# A helical minibinder on the surface of a plasmid stabilization protein

The surface covered by this minibinder consisted of exposed strands and short helical stretches, with aromatic and aliphatic side chains lying beside charged ones. It belonged to a plasmid stabilization protein from the Patescibacteria group, and the sequence used may represent one domain of that protein. None of these binders was made or assayed; all structures and effects on binding were computed.

Target sequence: MSWRVFVASSATKFVQRLPRKDATRIKFVLEKELSRDPYAGDIKKLAGEDNVWRRRVGSYRIFFEVYPVFQEVRVFDIERRGSNTY

Starting binder, 92 residues: SAKEAVAKLKALQEKVKREIDKLVGKMPPEEIVKKMYEENKDEILKRFREVKAAGAPNAKGMSDEKVLKQAKHIFRWDAIELGAAKRAKAQQ

Predicted complex (target, then binder):
């Protein structure tokens, strides 16, 4: 069974403002890759949180929650990598 | 079967989301979360235990406490995002 992916409105707006090439790549990750396997790719579990993960996609980071019992992925933030990233 | 148990849990999620949608704009998100949790926690556990008893892999390593905590996070998400959608619609 595939995962249902929900994207916060603020993250959707962020993607809408990206250069077309970057937006296309990010949308593919959100629509295809996360729904197939949220644990694939360059991911890291964030310390101090039970179900919060970060996936790096080029210069971008996608932050999401994974709910295994509910088979859901909830993307709450997308950032572009800067020189002072955390 | 595992598929039937998962479908029942999904149906419960959709029911709760519809109830949240009726409440957004009428009470604060934290009150919505508390109300949905108190009204639905027993049914959530029932459906989760059915999923677990059916051997669904998505239930491995999950406790009752963890499932209820995750359900509350989902309620909060829905309360916030449905409220945001309603406000955006009102501005158009």
């Amino acid at each position: 069974m595939s995962w249902r992916v929900f994207v916060a409105s603020s993250a959707t707006k962020f993607v809408q403002r990206l250069p077309r090439k970057d937006a296309t790549r990010i949308k593919f990750v959100l629509e295809k890759e996360l729904s197939r396997d949220p644990y694939a790719g360059d991911i890291k579990k964030l310390a101090g949180e039970d179900n919060v993960w970060r996936r790096r996609v080029g210069s971008y980071r996608i932050f999401f929650e994974v709910y295994p019992v509910f088979q859901e992925v909830r993307v709450f933030d997308i950032e572009r990598r800067g020189s002072n990233t955390y | 079967s595992a598929k039937e148990a998962v479908a029942k849990l999904k149906a419960l999620q959709e029911k709760v989301k519809r109830e949240i949608d009726k409440l957004v704009g009428k009470m604060p998100p934290e009150e919505i979360v508390k109300k949905m949790y108190e009204e639905n926690k027993d049914e959530i556990l029932k459906r989760f235990r059915e999923v677990k008893a059916a051997g669904a892999p998505n239930a491995k390593g999950m406790s009752d406490e963890k499932v209820l905590k995750q359900a509350k996070h989902i309620f909060r998400w829905d309360a916030i995002e449905l409220g945001a959608a309603k406000r955006a619609k009102a501005q158009q």

In the starting model, the binder's helices and a loop gathered around the target's Y67, V69 and F70. Binder helix 3 continued across the strands bearing target F6 and R74 and reached target A8 and S9, while helix 1 made polar contacts with target R4 and E72. Each variant was built on the best design so far, called the incumbent, and compared with it.

## Helix 3 against the target's aromatic side chains

The first edit, I74Q, put a polar amide in place of a helix 3 isoleucine that rested against target Y67 and F70. It was predicted to weaken binding. The glutamine still reached both rings, but binder F48, V67 and H73 lost contact with target V69, F70 and Y67, respectively. A branched, nonpolar side chain probably supported the surrounding packing better.

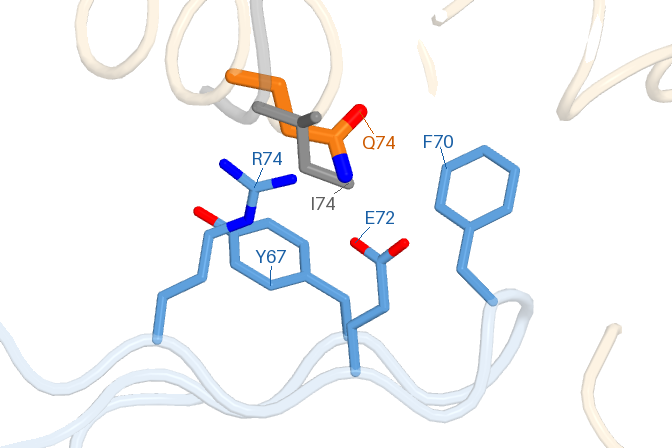
Binder edit I74Q, with the old side chain in gray, the new one in orange, and target Y67, F70, E72 and R74 in blue. Here and below, any dashes link polar atoms that lie close in one sampled model; the text counts only contacts that most of the models share.

The next variant combined E14W, N58V and W77E. Binder E14 had formed a salt bridge with target R4, loop residue N58 had hydrogen-bonded to the backbone of target P68 and V69, and W77 had spread over target F6 to A8 and R74 to F76. The calculation strongly disfavored the combination and could not place the binder reliably. Exchanging a broad aromatic surface for a carboxylate was a plausible cause, although the effects of the three edits could not be separated.

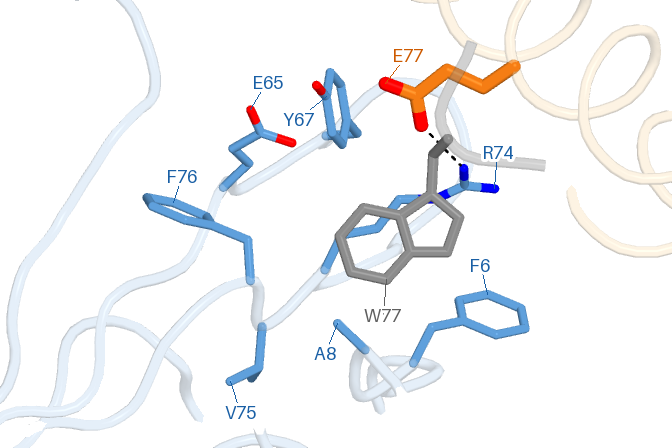
Binder edit W77E, shown with target residues including F6, A8, R74, V75 and F76.

With I74S, the isoleucine lying against target Y67 and F70 became a small, polar serine. Binding was predicted to weaken greatly, and no dependable pose emerged. Since serine fared worse than glutamine, both bulk and nonpolar character seemed to matter at this position.

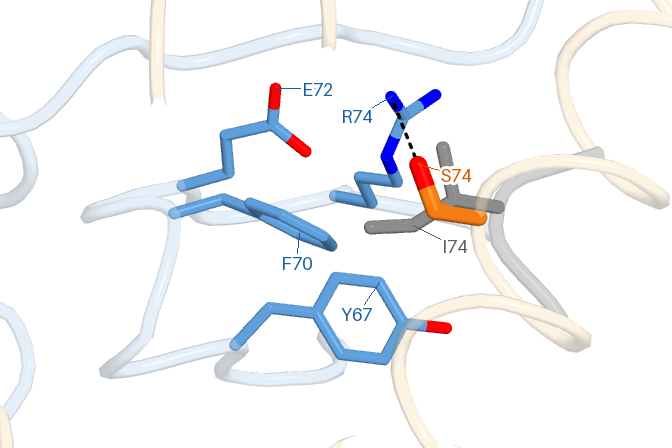
Binder edit I74S beside target Y67, F70, E72 and R74.

## Helix 1 and the target's F70

Binder L9, on helix 1, also touched target F70, and L9E replaced it with glutamate. This variant was strongly disfavored by the calculation. E9 remained against the ring and binder I74 gained contact with target R74, but binder Q13 lost its hydrogen bond to target E72, and binder V67 left target F70. The likely cost was stripping water from a charge beside a nonpolar ring that offered little in return.

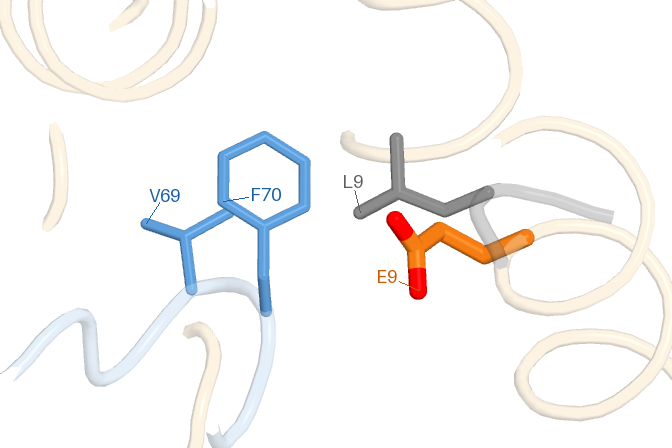
Binder edit L9E next to target V69 and F70.

Another variant joined L9Y with A71I and D78E. In the incumbent, L9 lay against target F70, A71 only grazed that ring, and D78 made a salt bridge with target R74. Together the edits were predicted to weaken binding, so the starting design remained the incumbent. Y9 touched target V69 as well as F70, I71 found no lasting partner, and E78 kept the salt bridge. Meanwhile binder F48 and M62 came away from target V69, and the hydrogen bond from binder Q13 to target E72 disappeared. The larger side chains may have crowded their neighbors, but no single edit could be blamed.

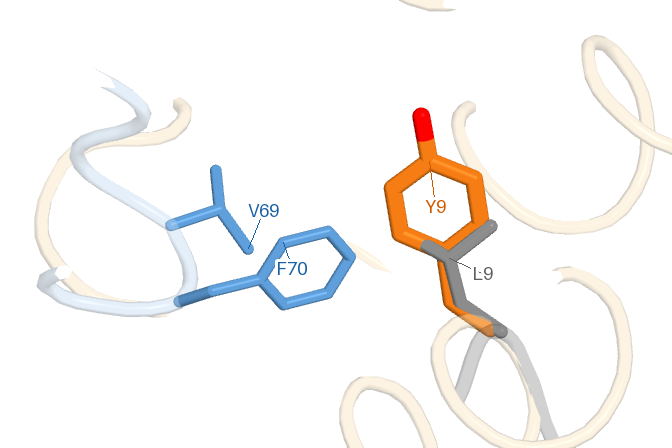
Binder edit L9Y near target V69 and F70, with the old binder laid onto the new pose.

## Around the target's Y67 and P68

H73N exchanged a helix 3 histidine that leaned on target Y67 for a smaller amide. The calculation favored it, and this variant became the incumbent. N73 touched the same tyrosine, so the contacts did not explain the gain.

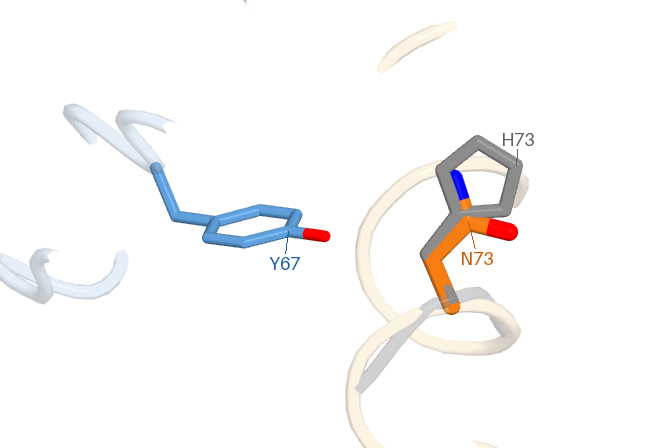
Binder edit H73N beside target Y67.

In the new incumbent, the binder's loop residue N58 lay against target M1 and P68. N58D gave it a negative charge with almost the same shape. Predicted binding was essentially unchanged, and the edit was not kept. The aspartate stayed on target P68 and hydrogen-bonded to target Q71, a bond that perhaps only repaid the cost of drawing a charged group out of water.

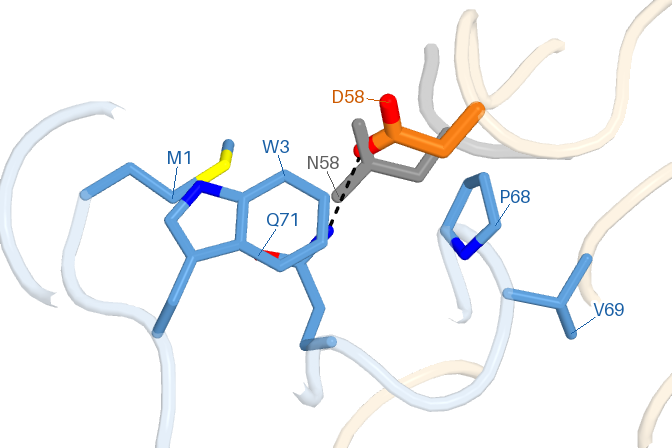
Binder edit N58D among target M1, W3, P68, V69 and Q71.

Binder Q70, another helix 3 neighbor of target Y67, was enlarged by Q70W. The edit was disfavored by the calculation. Tryptophan covered target N51 and P68 in addition to Y67, but binder M62 lost contact with target P68, and binder V67 with target V69. The bulky ring may have gained its own contacts at the expense of the nearby fit.

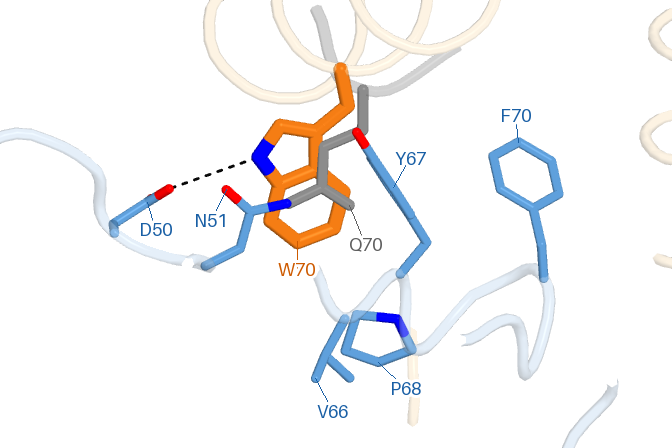
Binder edit Q70W with surrounding target residues, including N51, Y67 and P68.

## The target's strands and their charged side chains

E14Q removed the charge from the helix 1 glutamate that paired with target R4. The calculation had no clear preference, and the incumbent kept E14. The glutamine only brushed the arginine, which suggested that the salt bridge had contributed little, as is common for ion pairs open to water.

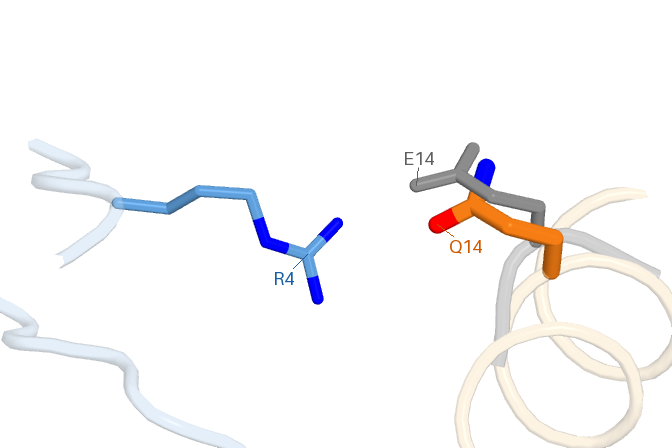
Binder edit E14Q and target R4.

Q13K, W77F and A84E came together. Binder Q13 had hydrogen-bonded to target R4 and E72 while touching target F70, W77 had lain across the strands bearing target F6 and R74, and A84 had no consistent contact. This variant was predicted to strengthen binding, and all three edits entered the incumbent.

K13 stayed against target F70 and formed a salt bridge with target E72, although it also approached the like charge of target R74. F77 covered a smaller patch, made up of target F6, A8 and R74, and E84 touched target S9. Elsewhere, binder V6 and N58 met target V69 and binder K10 met target F70, while binder E14 lost its salt bridge and M62 left target P68 and V69. The new ion pair or the more compact ring may have helped, but no edit was tested alone.

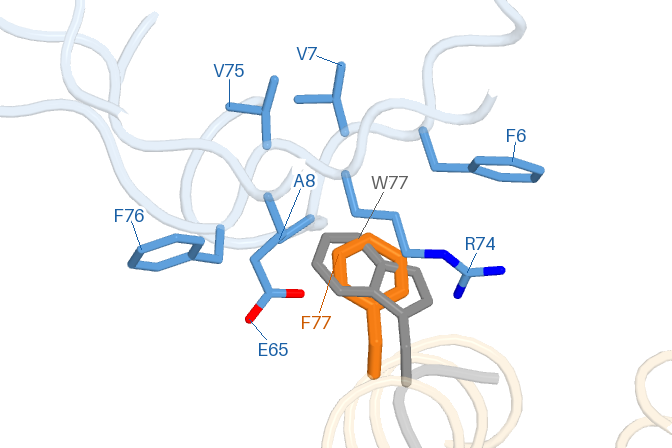
Binder edit W77F, with target residues including F6, V7, A8, R74, V75 and F76.

F77N then substituted a small amide for the phenylalanine lying on target F6, A8 and R74. It was predicted to weaken binding sharply. N77 still touched target F6 and R74 but no longer A8, and the binder shifted. Binder K13 moved away from target R74, yet both it and K17 ended up near the positive target R4. Binder V6 and K10 lost their contacts with target V69 and F70, although M62 regained the valine. The ring had probably helped seat helix 3 on the strands.

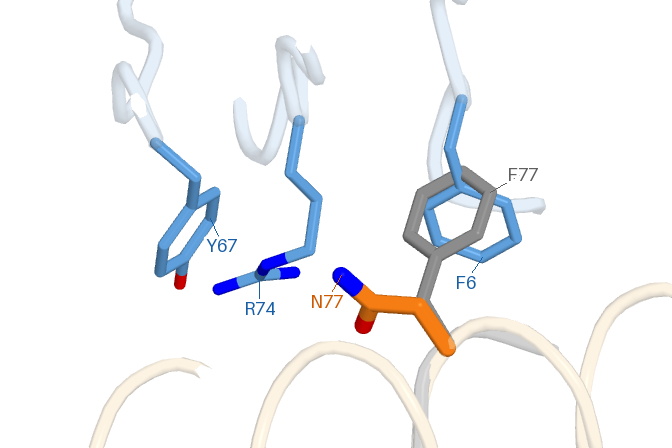
Binder edit F77N near target F6, Y67 and R74, with the old binder superimposed on the new pose.

One position along, D78N neutralized the binder aspartate that formed a salt bridge with target R74. Predicted binding stayed about level, and D78 was retained. The asparagine hydrogen-bonded to the same arginine, while binder N58 lost its hydrogen bond to the backbone of target P68 and its contact with target V69. A neutral polar partner apparently served the arginine about as well as a charged one.

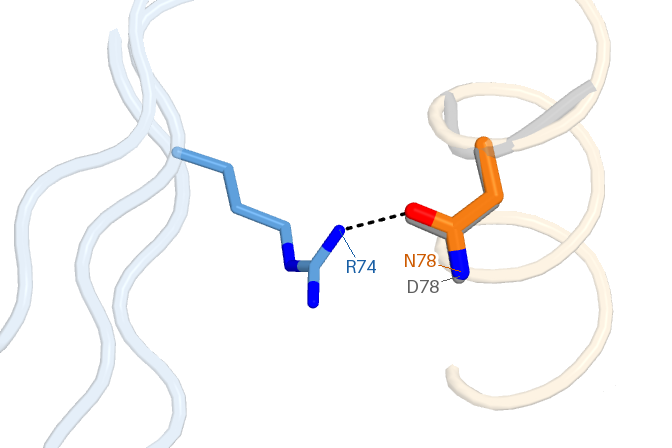
Binder edit D78N facing target R74.

## The binder's loop and helix 3

N58V was next tried by itself, replacing an asparagine that touched target P68 and V69 and hydrogen-bonded to the proline's backbone. It was neither favored nor disfavored, and was not carried forward. Valine kept contact with both target residues without the hydrogen bond. Taken with N58D, this pointed to a tolerant position, and made N58V a less likely cause of the earlier setback with E14W and W77E.

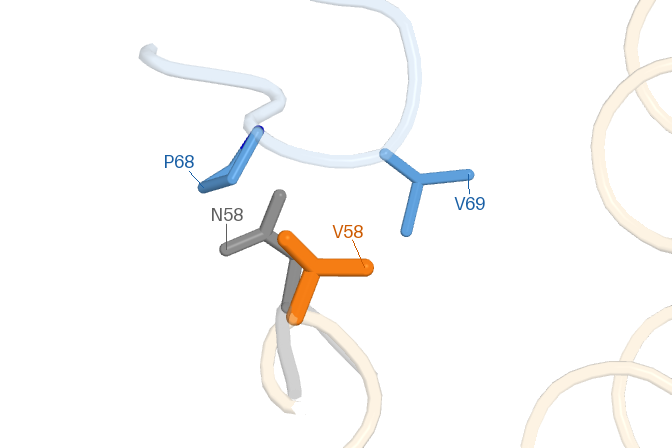
Binder edit N58V alongside target P68 and V69.

F77H placed a smaller, more polar ring where the binder's phenylalanine met target F6, A8 and R74. The calculation disfavored it. Histidine stayed on target R74 and hydrogen-bonded to target E65, but gave up F6 and A8 as the binder moved. Among the other rearrangements, binder E14 recovered its salt bridge with target R4, while binder V6 and K10 parted from target V69 and F70. The new polar contacts apparently did not make up for the lost nonpolar packing. Histidine cost less than asparagine, consistent with a preference for a flat ring, ideally a hydrophobic one.

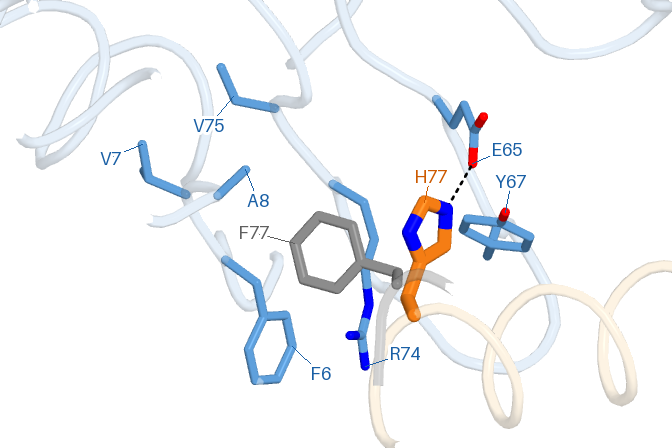
Binder edit F77H amid target residues including F6, A8, E65 and R74.

## The target's V69 and F70 patch and its surroundings

Binder V67, on helix 3, had touched target V69 and F70 in the starting design but had no persistent contact in the incumbent. V67F gave it an aromatic side chain. The edit was predicted to strengthen binding and joined the incumbent. F67 reached both of those target residues, and binder M62 returned to target V69 as binder V6, F48 and N58 left it. The longer nonpolar side chain probably filled a gap that valine no longer spanned.

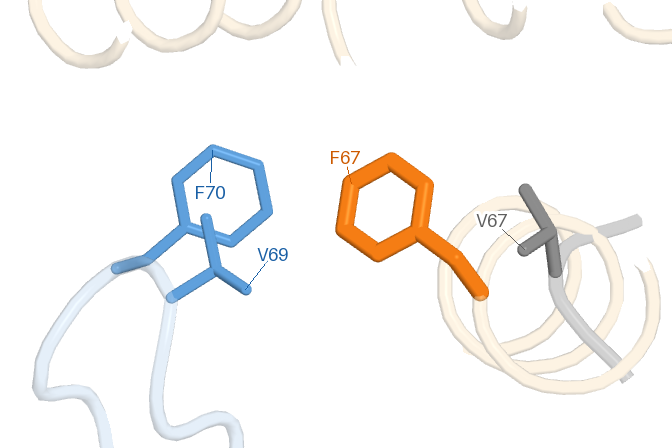
Binder edit V67F with target V69 and F70.

L9H introduced histidine in place of the helix 1 leucine resting on target F70. The calculation disfavored this variant heavily. H9 still touched the ring, and binder M62 lost contact with target V69, a small change that did not account for so large an effect. As with glutamate, a polar group seemed poorly suited to this hydrophobic patch.

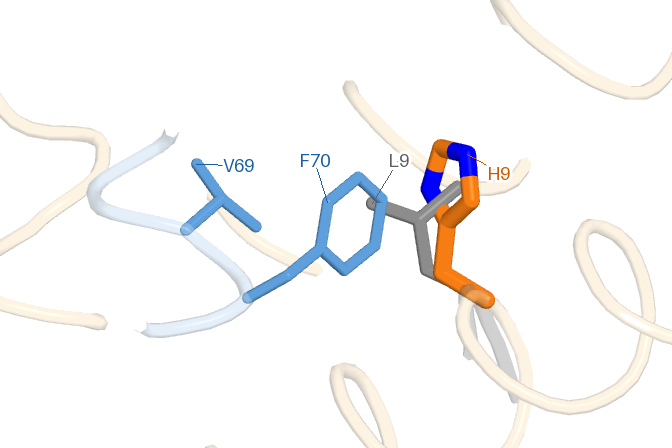
Binder edit L9H near target V69 and F70.

K13S, Q70E and E81W were made in one variant. Binder K13 had touched target F70 and paired with target E72, and binder Q70 had lain against target N51 and Y67. Binder E81 had rested on target A8 while hydrogen-bonding to the side chain and backbone of target S9. The set was predicted to weaken binding greatly, and the incumbent stood.

S13 kept target F70 without the salt bridge, and binder E70 kept only target Y67. W81 stayed on target A8, with only a backbone hydrogen bond remaining to target S9. Binder E14, F48 and N73 regained contact with target R4, V69 and Y67, respectively. Losing polar interactions at separate parts of the interface may have outweighed those gains, though each edit's share was unknown.

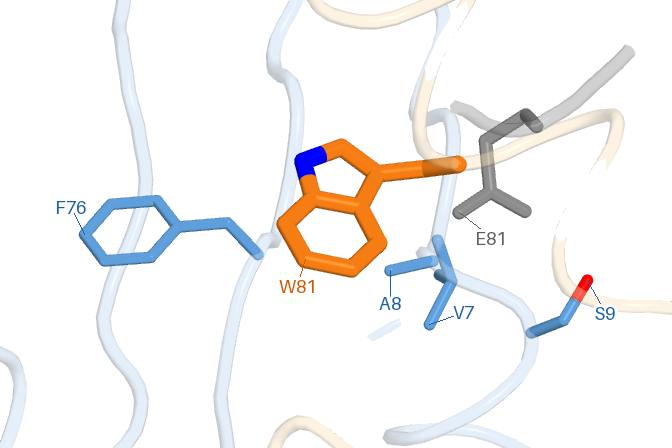
Binder edit E81W beside target V7, A8, S9 and F76.

## The interface as a whole

The best design was the incumbent established by V67F. It carried Q13K, V67F, H73N, W77F and A84E, and was predicted to bind far more strongly than the starting design.

Final binder: SAKEAVAKLKALKEKVKREIDKLVGKMPPEEIVKKMYEENKDEILKRFREVKAAGAPNAKGMSDEKFLKQAKNIFRFDAIELGEAKRAKAQQ

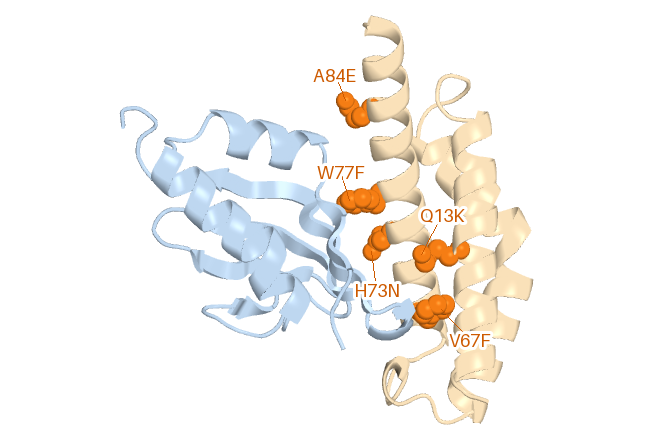
The final complex, with the target in pale blue, the binder in pale orange, and side chains that differ from the start as orange spheres.

The predictions favored hydrophobic cover for the target's Y67, V69 and F70, supplied by leucine at binder position 9, phenylalanine at 67 and isoleucine at 74, with support from binder K10, M62 and Q70. They also favored a nonpolar aromatic ring at binder position 77, lying over target F6, A8 and R74. Asparagine was preferred to histidine at binder position 73, for no evident structural reason.

Around that core, the favored design paired binder K13 with target E72 and binder E81 with target S9, although those positions were edited only in combinations. Binder position 78 accepted either aspartate or asparagine opposite target R74, and positions 14 and 58 tolerated the single edits tried.

The predictions argued against polar or charged replacements at binder positions 9, 74 and 77, and against tryptophan at binder position 70. On this surface, an added contact or hydrogen bond appeared to count for less than preserving the nonpolar packing around it.